How an 82-residue minibinder grips a bacterial YCII-related domain

The binder covers a patch of the target built from three kinds of surface. Strand residues Gln8, Ala80, Phe81, Val82 and Thr83 form a mostly greasy floor. Loop residues Leu10, Pro11, Gly12, Gly77 and Arg79 line the rim, and Arg16, Val68, Asp69 and Thr74 add helical edges with charge. The target is a YCII-related domain-containing protein from Bacteria. Everything here is computed, not measured: a structure prediction model scores each variant's interface, and those scores decide what counts as stronger or weaker binding.

Target sequence: MYVAIFFQDLPGTAARRQAVVSEHRKYMEARSSQVLAAGATFTDDGKAVKGGSYVISVASMEEARAFVDNDPFTKAGLRAFVTIQPWIKAVFDGQFNIPTDDSPLYASSVA

Starting binder: MKKILDKLEKIIHREQKKDYNSLDIRIAFLIFEKFYDISEAGLDEEYDEEDVVEEMMEKAKEILDDYVEKVAQEIKEELFSN

Predicted complex (target, then binder):
Amino acid sequence: MYVAIFFQDLPGTAARRQAVVSEHRKYMEARSSQVLAAGATFTDDGKAVKGGSYVISVASMEEARAFVDNDPFTKAGLRAFVTIQPWIKAVFDGQFNIPTDDSPLYASSVA
Amino acid sequence: MKKILDKLEKIIHREQKKDYNSLDIRIAFLIFEKFYDISEAGLDEEYDEEDVVEEMMEKAKEILDDYVEKVAQEIKEELFSN
């Protein structure tokens, strides 16, 4: 199943983030086969990180939580709050991924 | 101001062990942002009492609960009072 994850980070943690970014990069690289998308989010002027978002492939919501728990950024205390929700890959990278309009899942998942 | 920010961060991380997006976390984060902005503007006063943060958290929860109940009653009256 896919899971969408959104992070809001605590302000004033840029140095803390920098101190663990190499460990975080290794964590994500080792798990890249299950990561559909990942990226940082920024202030409107693009000068500071506000948090980030992931879309991952996991077997359960408990595995999605464990993915967040074990992230070096989480362990360093950067996250103020996290939203973790099941996600349907309706459209990705310009590709329409649900084959029929009469599917109950597609009818409820249209963005 | 550092003591207050540290206490709020500890509350956030403690509550994250239960739920990453609880009401307690959201309240603590809003309070954290406010005190962080005051500190960055150089307008902060020193607060030594850790109990102030716990009292603020409890008061914020009471106010929010009262507001939610008020709004829910108004919606209920609009939907079902024809």

The starting binder is the first template. Each step applies its substitutions to the current template, and a variant replaces it only if it is predicted to bind better.

Step 1 tries E9I/I12T/D19N/F32I. On helix 1, Glu9 packs against target Leu10 and forms a salt bridge with target Arg16, while Ile12 rests on Ala80. Asp19, in the loop, only grazes Arg65. Phe32, on helix 2, covers Leu10 and Pro11. True or false: E9I/I12T/D19N/F32I strengthens binding to the target?

Prediction: False; binding gets weaker, and the template stays. The model settles on no reliable pose, so there are no new contacts to read. A likely factor is that isoleucine at 9 has no charge to pair with Arg16.

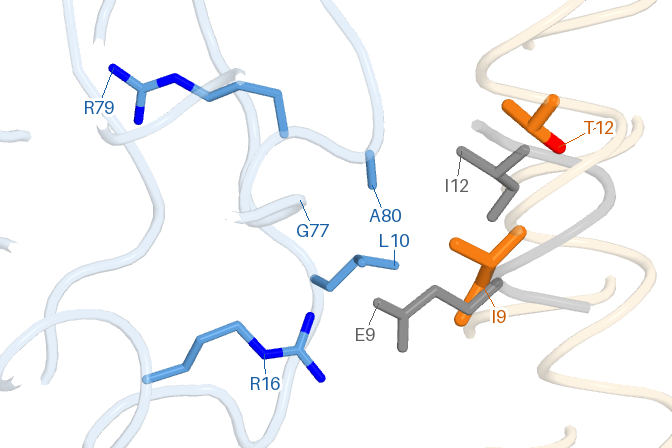
E9I and I12T near target Leu10, Arg16 and Ala80, with old side chains in gray, new ones in orange and the target in blue. These views use one predicted model apiece and draw its polar contacts as dashes; only those that persist from model to model count as bonds in the text.

Step 2 tries Q16R/D24K/F29Y. Gln16 hydrogen-bonds through its side chain to the backbone of target Arg79 and Ala80, and through its own backbone to Arg65. Phe29 sits over Gln8, Leu10, Pro11, Ala80 and Phe81. Asp24, also on helix 2, has no steady contact. How does Q16R/D24K/F29Y affect how well the binder recognises the target?

Prediction: Recognition suffers, and the template is kept. The modelled interface is too uncertain to show replacement contacts. Perhaps a positive charge at 16 is unwelcome so near Arg79.

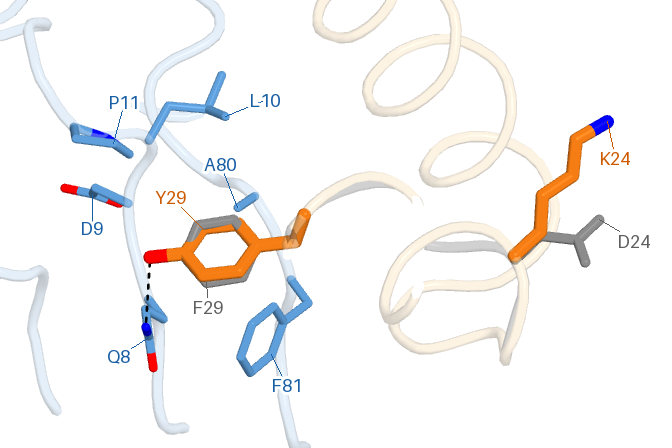
F29Y and D24K shown with target residues Gln8, Leu10, Pro11 and Phe81.

Step 3 tries Q16W/Y20N/R26L/F32W. Gln16 and Phe32 have the roles already described. Tyr20, in the loop, packs against target Arg65, Val68, Asp69, Thr74 and Val82, hydrogen-bonds to Asp69, and pairs backbone to backbone with Val82. Arg26, on helix 2, lies on Phe81. Should I expect Q16W/Y20N/R26L/F32W to leave binding intact, or change it?

Prediction: Change it, for the worse; the template stands. Again no dependable pose emerges. Asparagine is smaller than tyrosine and not aromatic, so it probably cannot fill the same space at 20.

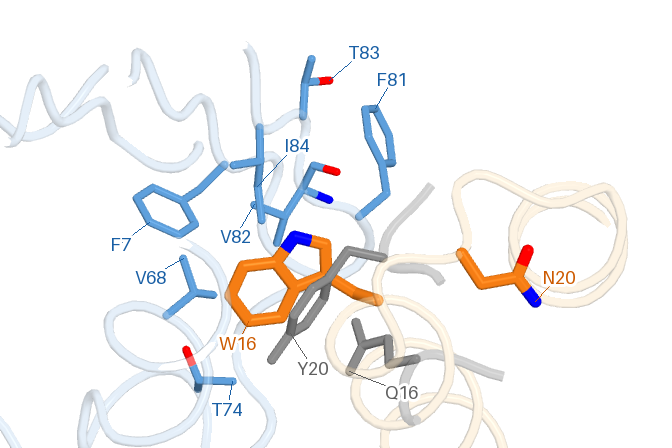
Y20N and Q16W laid onto the earlier design's pose, near target Val68, Thr74, Phe81 and Val82.

Step 4 tries N21V/F29K/F32I. Asn21, in the loop, hydrogen-bonds to target Thr83. Phe29 and Phe32 are the two helix 2 aromatics over the Leu10 and Pro11 region. Does the N21V/F29K/F32I variant show enhanced predicted affinity over the template?

Prediction: No, diminished, so nothing carries forward. The model offers no trustworthy contacts for the new residues. Lysine at 29 would put a charge where a greasy ring met Ala80 and Phe81, a plausible cost.

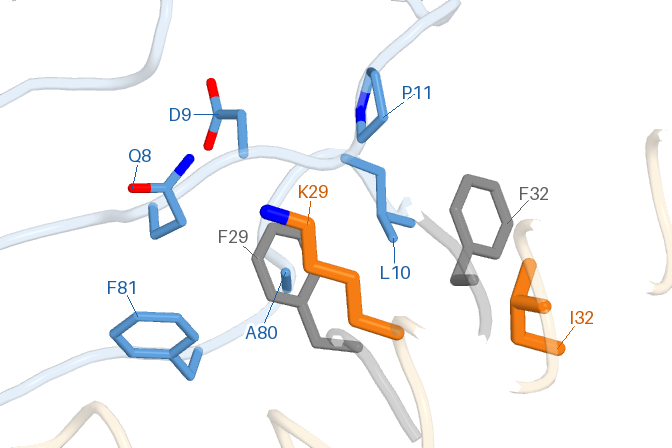
F29K and F32I laid onto the earlier design's pose, facing target Leu10, Pro11, Ala80 and Phe81.

Step 5 tries Q16S/R26L/F29H/Y36L. Gln16 supplies hydrogen bonds, and Arg26 and Phe29 both pack on Phe81. Tyr36, further along helix 2, covers target Pro11 and Gly12. Does Q16S/R26L/F29H/Y36L reduce the binder's affinity for the target?

Prediction: Yes, it reduces it, and the template remains. The pose is unresolved. Histidine is more polar than phenylalanine, which may suit this greasy contact poorly, though the other three changes could matter as much.

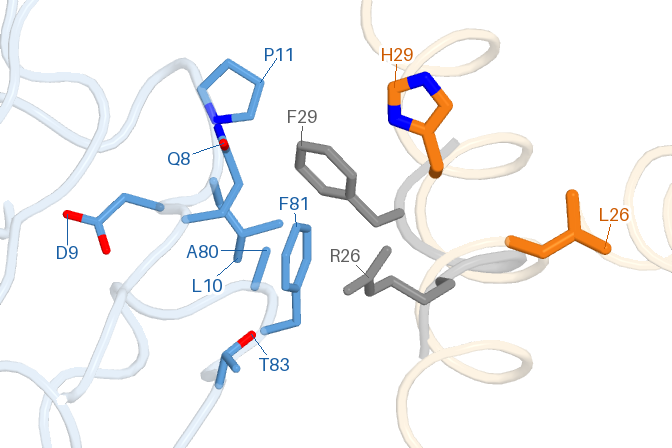
F29H and R26L laid onto the earlier design's pose, with target Gln8, Pro11, Ala80 and Phe81.

Step 6 tries D19N/N21D/F29Y/V71I. Asp19 grazes target Arg65, Asn21 hydrogen-bonds to Thr83, and Phe29 packs broadly across Gln8, Leu10, Pro11, Ala80 and Phe81. Val71, on helix 4, has no steady contact. Tag the D19N/N21D/F29Y/V71I variant with one of: better, worse, tie.

Prediction: Better. All four substitutions join the template. Tyr29 now hydrogen-bonds to Gln8 while still packing on Gln8, Ala80 and Phe81, and Asp21 packs on Phe81. Tyr20 gains Ile84 but loses Val68 and Thr74, and the backbone bond from Gln16 to Arg65 goes. The added hydroxyl at 29 may help, but the step cannot separate it from its companions.

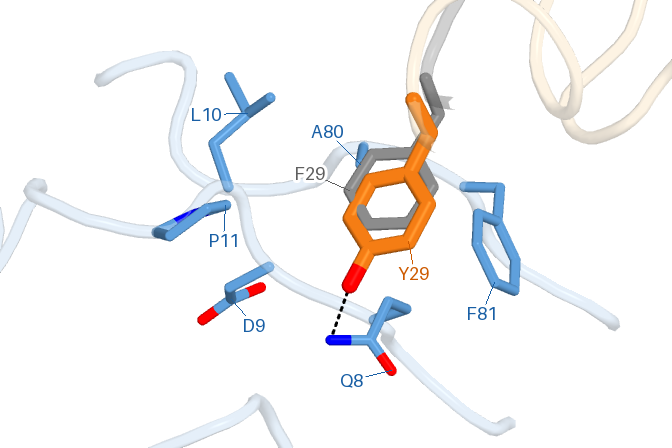
F29Y beside target Gln8, Leu10, Ala80 and Phe81.

Step 7 tries E9Y/D21L/R26L/Y29W. Glu9 still pairs with target Arg16, Asp21 and Arg26 pack on Phe81, and Tyr29 combines its hydrogen bond to Gln8 with packing on Ala80 and Phe81. True or false: E9Y/D21L/R26L/Y29W strengthens binding to the target?

Prediction: False; binding gets much weaker, and the template holds. No confident arrangement is modelled. Replacing Glu9 with tyrosine removes the charge that answers Arg16, which probably hurts.

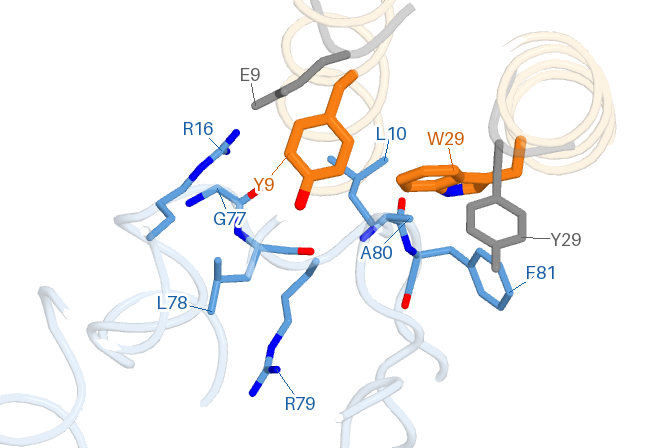
Y29W and E9Y laid onto the earlier design's pose, near target Leu10, Arg16, Ala80 and Phe81.

Step 8 tries I25R/R26S/Y29W/E33A. Ile25, Arg26 and Tyr29 all pack on target Phe81 from helix 2, and Glu33 just brushes Pro11. How does I25R/R26S/Y29W/E33A affect recognition of the target?

Prediction: Recognition suffers badly, so the template is unchanged. The new contacts cannot be read with confidence. Arginine at 25 swaps a greasy side chain for a charged one against Phe81, a likely part of the loss.

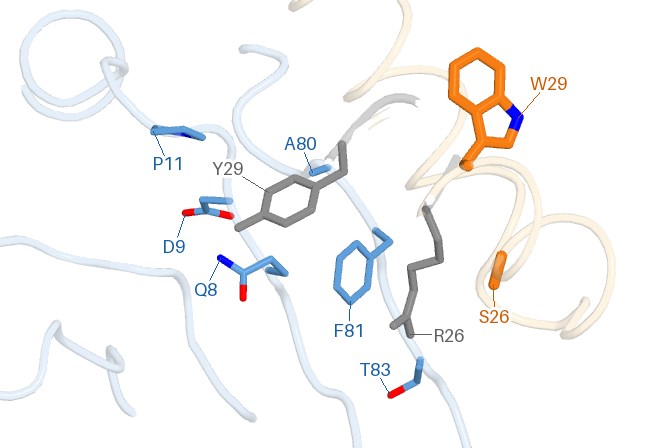
Y29W and R26S laid onto the earlier design's pose, with target Gln8, Ala80, Phe81 and Thr83.

Step 9 tries D24K/E33K/D48S. Asp24, on helix 2, and Asp48, in a loop, have no steady target contact, while Glu33 lies at the fringe near Pro11. Should I expect D24K/E33K/D48S to leave binding intact, or change it?

Prediction: Change it, much for the worse; the template stays. The pose is not reliable, and the earlier contacts do not explain so large a drop from such peripheral positions.

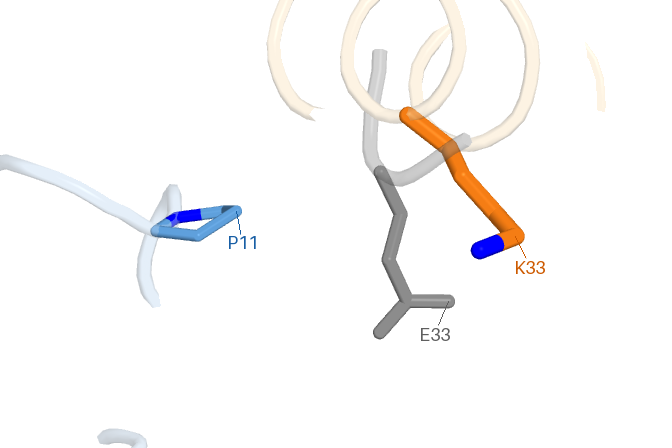
E33K laid onto the earlier design's pose, near target Pro11.

Step 10 tries H13K/V68D/K70E. His13, on helix 1, packs on target Gly77 and its side chain hydrogen-bonds to that residue's backbone. The binder's own Val68, in a loop, and Lys70, on helix 4, touch nothing steadily. Does the H13K/V68D/K70E variant show enhanced predicted affinity over the template?

Prediction: Yes, greatly enhanced, and all three substitutions are carried forward. Lys13 keeps the Gly77 contacts but sits close to the like charge of Arg16. Tyr20 regains target Val68 and Thr74 and gives up Ile84. These modest shifts do not account for the size of the gain.

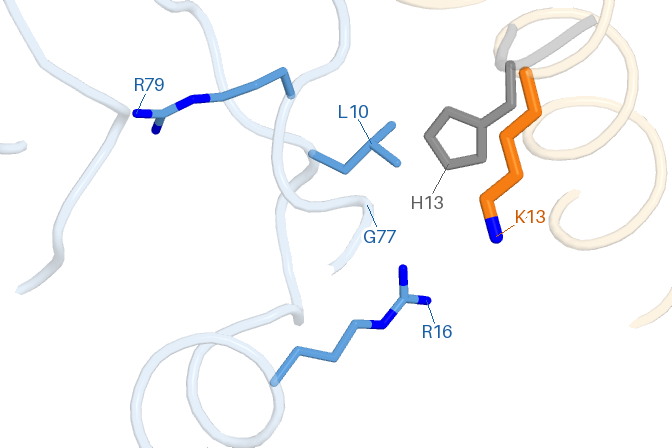
H13K near target Leu10, Arg16, Gly77 and Arg79.

Step 11 tries I31L/E33K/D44E/K59E. Ile31 on helix 2, Asp44 in a loop and Lys59 on helix 3 have no steady target contact; Glu33 only skims Pro11. Does I31L/E33K/D44E/K59E reduce the binder's affinity for the target?

Prediction: No, it raises it, and the four substitutions enter the template. Lys33 skims Pro11 just as glutamate did, and the other three remain out of contact. The interface therefore gives no reason for the gain. E33K also featured in step 9's loss, so its effect depends on context or is masked by its companions.

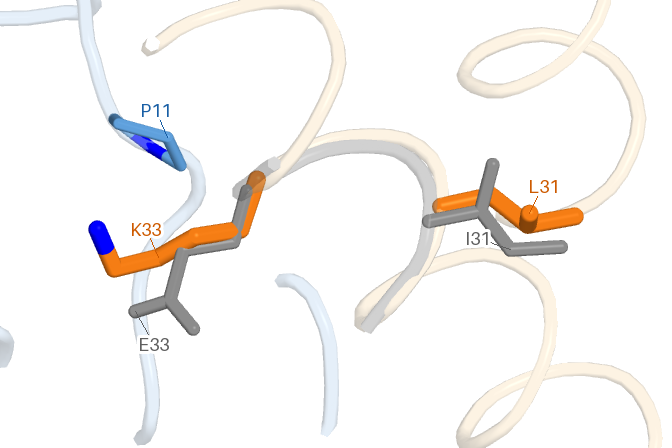
E33K and I31L, with target Pro11.

Step 12 tries I25M/Y29F/F32L. Ile25 packs on target Phe81, Tyr29 hydrogen-bonds to Gln8 and packs around it, and Phe32 covers Leu10 and Pro11. Tag the I25M/Y29F/F32L variant with one of: better, worse, tie.

Prediction: Worse, by a wide margin, and the template is retained. No firm pose is available. Phenylalanine lacks the hydroxyl needed for tyrosine's bond to Gln8, one probable contributor.

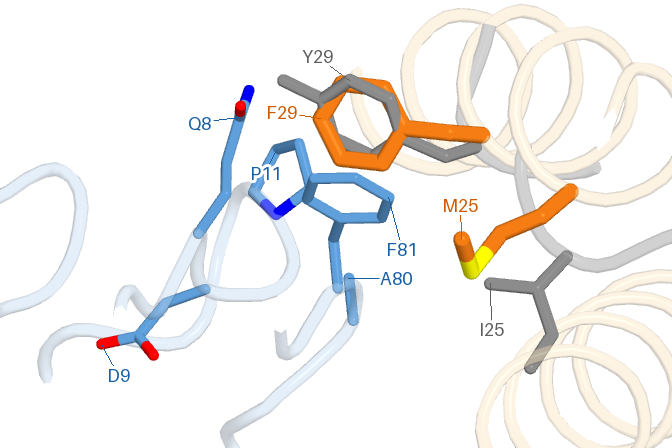
Y29F and I25M beside target Gln8, Pro11, Ala80 and Phe81.

Step 13 tries E9Q/Y20W/I25Y/F32H. Glu9 holds target Arg16, Tyr20 packs on Val68, Asp69, Thr74 and Val82 and hydrogen-bonds to Asp69, Ile25 meets Phe81, and Phe32 meets Leu10 and Pro11. True or false: E9Q/Y20W/I25Y/F32H strengthens binding to the target?

Prediction: False; binding gets far weaker, and the template stands. The contacts are left unresolved. Glutamine is close to glutamate in size but neutral, so the salt bridge to Arg16 cannot form.

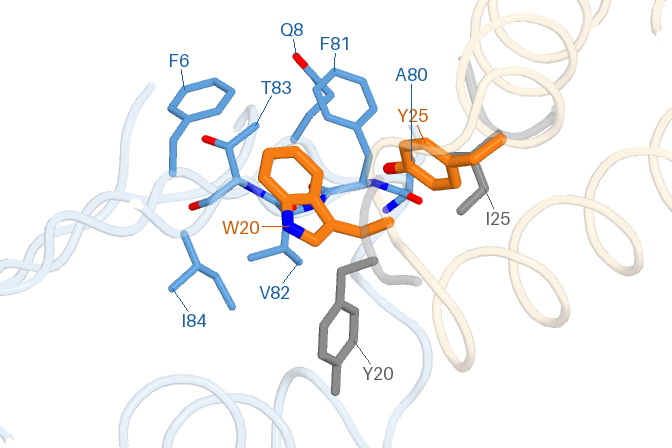
Y20W and I25Y laid onto the earlier design's pose, near target Gln8, Phe81, Val82 and Ile84.

Step 14 tries Q16M/D21W/Y29H. Gln16 bonds to the backbone of target Arg79 and Ala80, Asp21 packs on Phe81, and Tyr29 spans Gln8, Ala80 and Phe81. How does Q16M/D21W/Y29H affect recognition of the target?

Prediction: Recognition suffers severely, and the template is untouched. The model commits to no pose. Methionine's nonpolar side chain is a poor substitute for glutamine's hydrogen bonds, which may explain some of the loss.

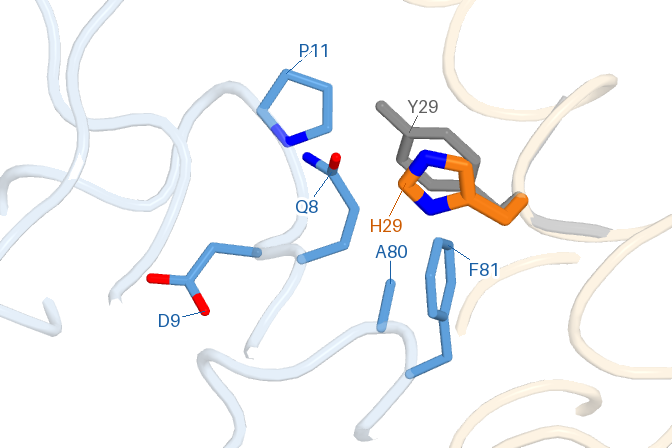
Y29H laid onto the earlier design's pose, with target Gln8, Pro11, Ala80 and Phe81.

Step 15 tries E9Y/D21Y/F32M. Glu9 packs on target Leu10 and pairs with Arg16, Asp21 lies on Phe81, and Phe32 covers Leu10 and Pro11. Should I expect E9Y/D21Y/F32M to leave binding intact, or change it?

Prediction: Change it, for the far worse; the template remains. Here contacts can be read. Tyr9 keeps Leu10 but loses the salt bridge, Tyr21 touches Phe81 and Thr83, and Met32 keeps Leu10 but not Pro11. Lys13 is no longer close to Arg16. The extra packing at 21 apparently does not make up for the lost charge pair and the lost Pro11 contact.

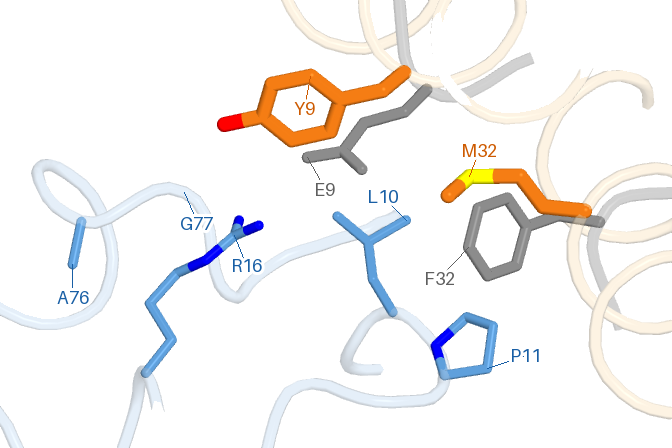
E9Y and F32M near target Leu10, Pro11, Arg16 and Gly77.

Step 16 tries Q16V/I25V/Y29H. Gln16 hydrogen-bonds to the target backbone at Arg79 and Ala80, Ile25 packs on Phe81, and Tyr29 bonds to Gln8. Does the Q16V/I25V/Y29H variant show enhanced predicted affinity over the template?

Prediction: No, strongly diminished, so the template is kept. The pose is again unclear. Valine's side chain cannot hydrogen-bond, so the link to the Arg79 and Ala80 backbone is probably lost.

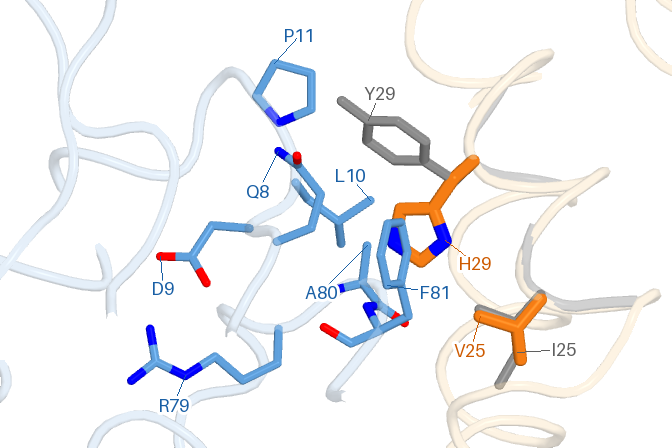
Y29H and I25V laid onto the earlier design's pose, near target Gln8, Arg79, Ala80 and Phe81.

Step 17 tries K13A/Y20I/R26Y. Lys13 packs on target Gly77 and hydrogen-bonds to its backbone, Tyr20 reaches Val68, Asp69, Thr74 and Val82, and Arg26 packs on Phe81. Does K13A/Y20I/R26Y reduce the binder's affinity for the target?

Prediction: Yes, it reduces it greatly, and the template does not change. No trustworthy contacts replace the old ones. Isoleucine has neither tyrosine's ring nor its hydroxyl, so the bond to Asp69 is likely a casualty.

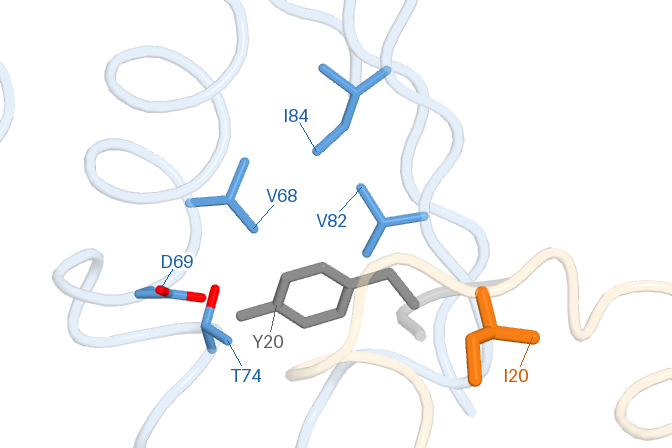
Y20I laid onto the earlier design's pose, near target Val68, Asp69, Thr74 and Val82.

The best design overall is the template from step 11, which combines the substitutions of steps 6, 10 and 11. It is predicted to bind far better than the starting binder, with a confidently modelled interface.

Final binder: MKKILDKLEKIIKREQKKNYDSLDIRIAYLLFKKFYDISEAGLEEEYDEEDVVEEMMEEAKEILDDYDEEIAQEIKEELFSN

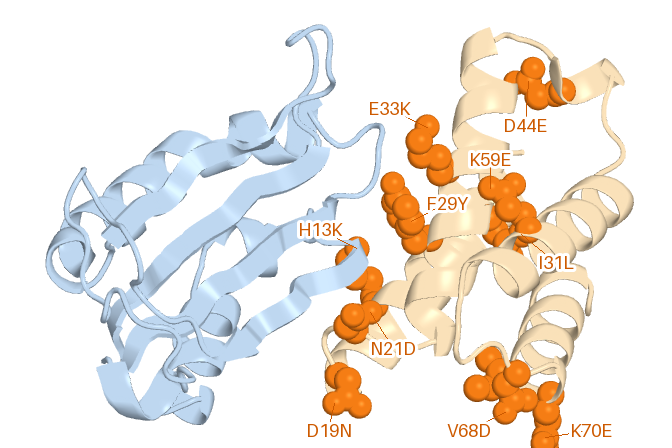
The whole final complex, with the target in pale blue, the binder in pale orange and the side chains that differ from the start as orange spheres.

What does this target want from a binder? The predictions favor an acid at 9 to answer target Arg16, since isoleucine, tyrosine and glutamine there all appear only in losing variants. They favor glutamine at 16, whose side chain reaches the Arg79 and Ala80 backbone, and tyrosine at 20, which combines packing with a hydrogen bond to Asp69. On helix 2, they favor isoleucine at 25 against Phe81, tyrosine at 29 for Gln8 and its greasy neighbours, and phenylalanine at 32 over Leu10 and Pro11. Lysine at 13 and aspartate at 21 sit in the best design, though neither was tested alone.

The things to avoid are losing the charge at 9, putting nonpolar side chains at 16, and placing charge at 25 or 29 against the greasy floor. Every one of these lessons comes from substitutions made in groups, so each is a lean, not a proof. Two of the predicted gains also involve residues far from any steady contact, a reminder that the interface alone does not explain everything.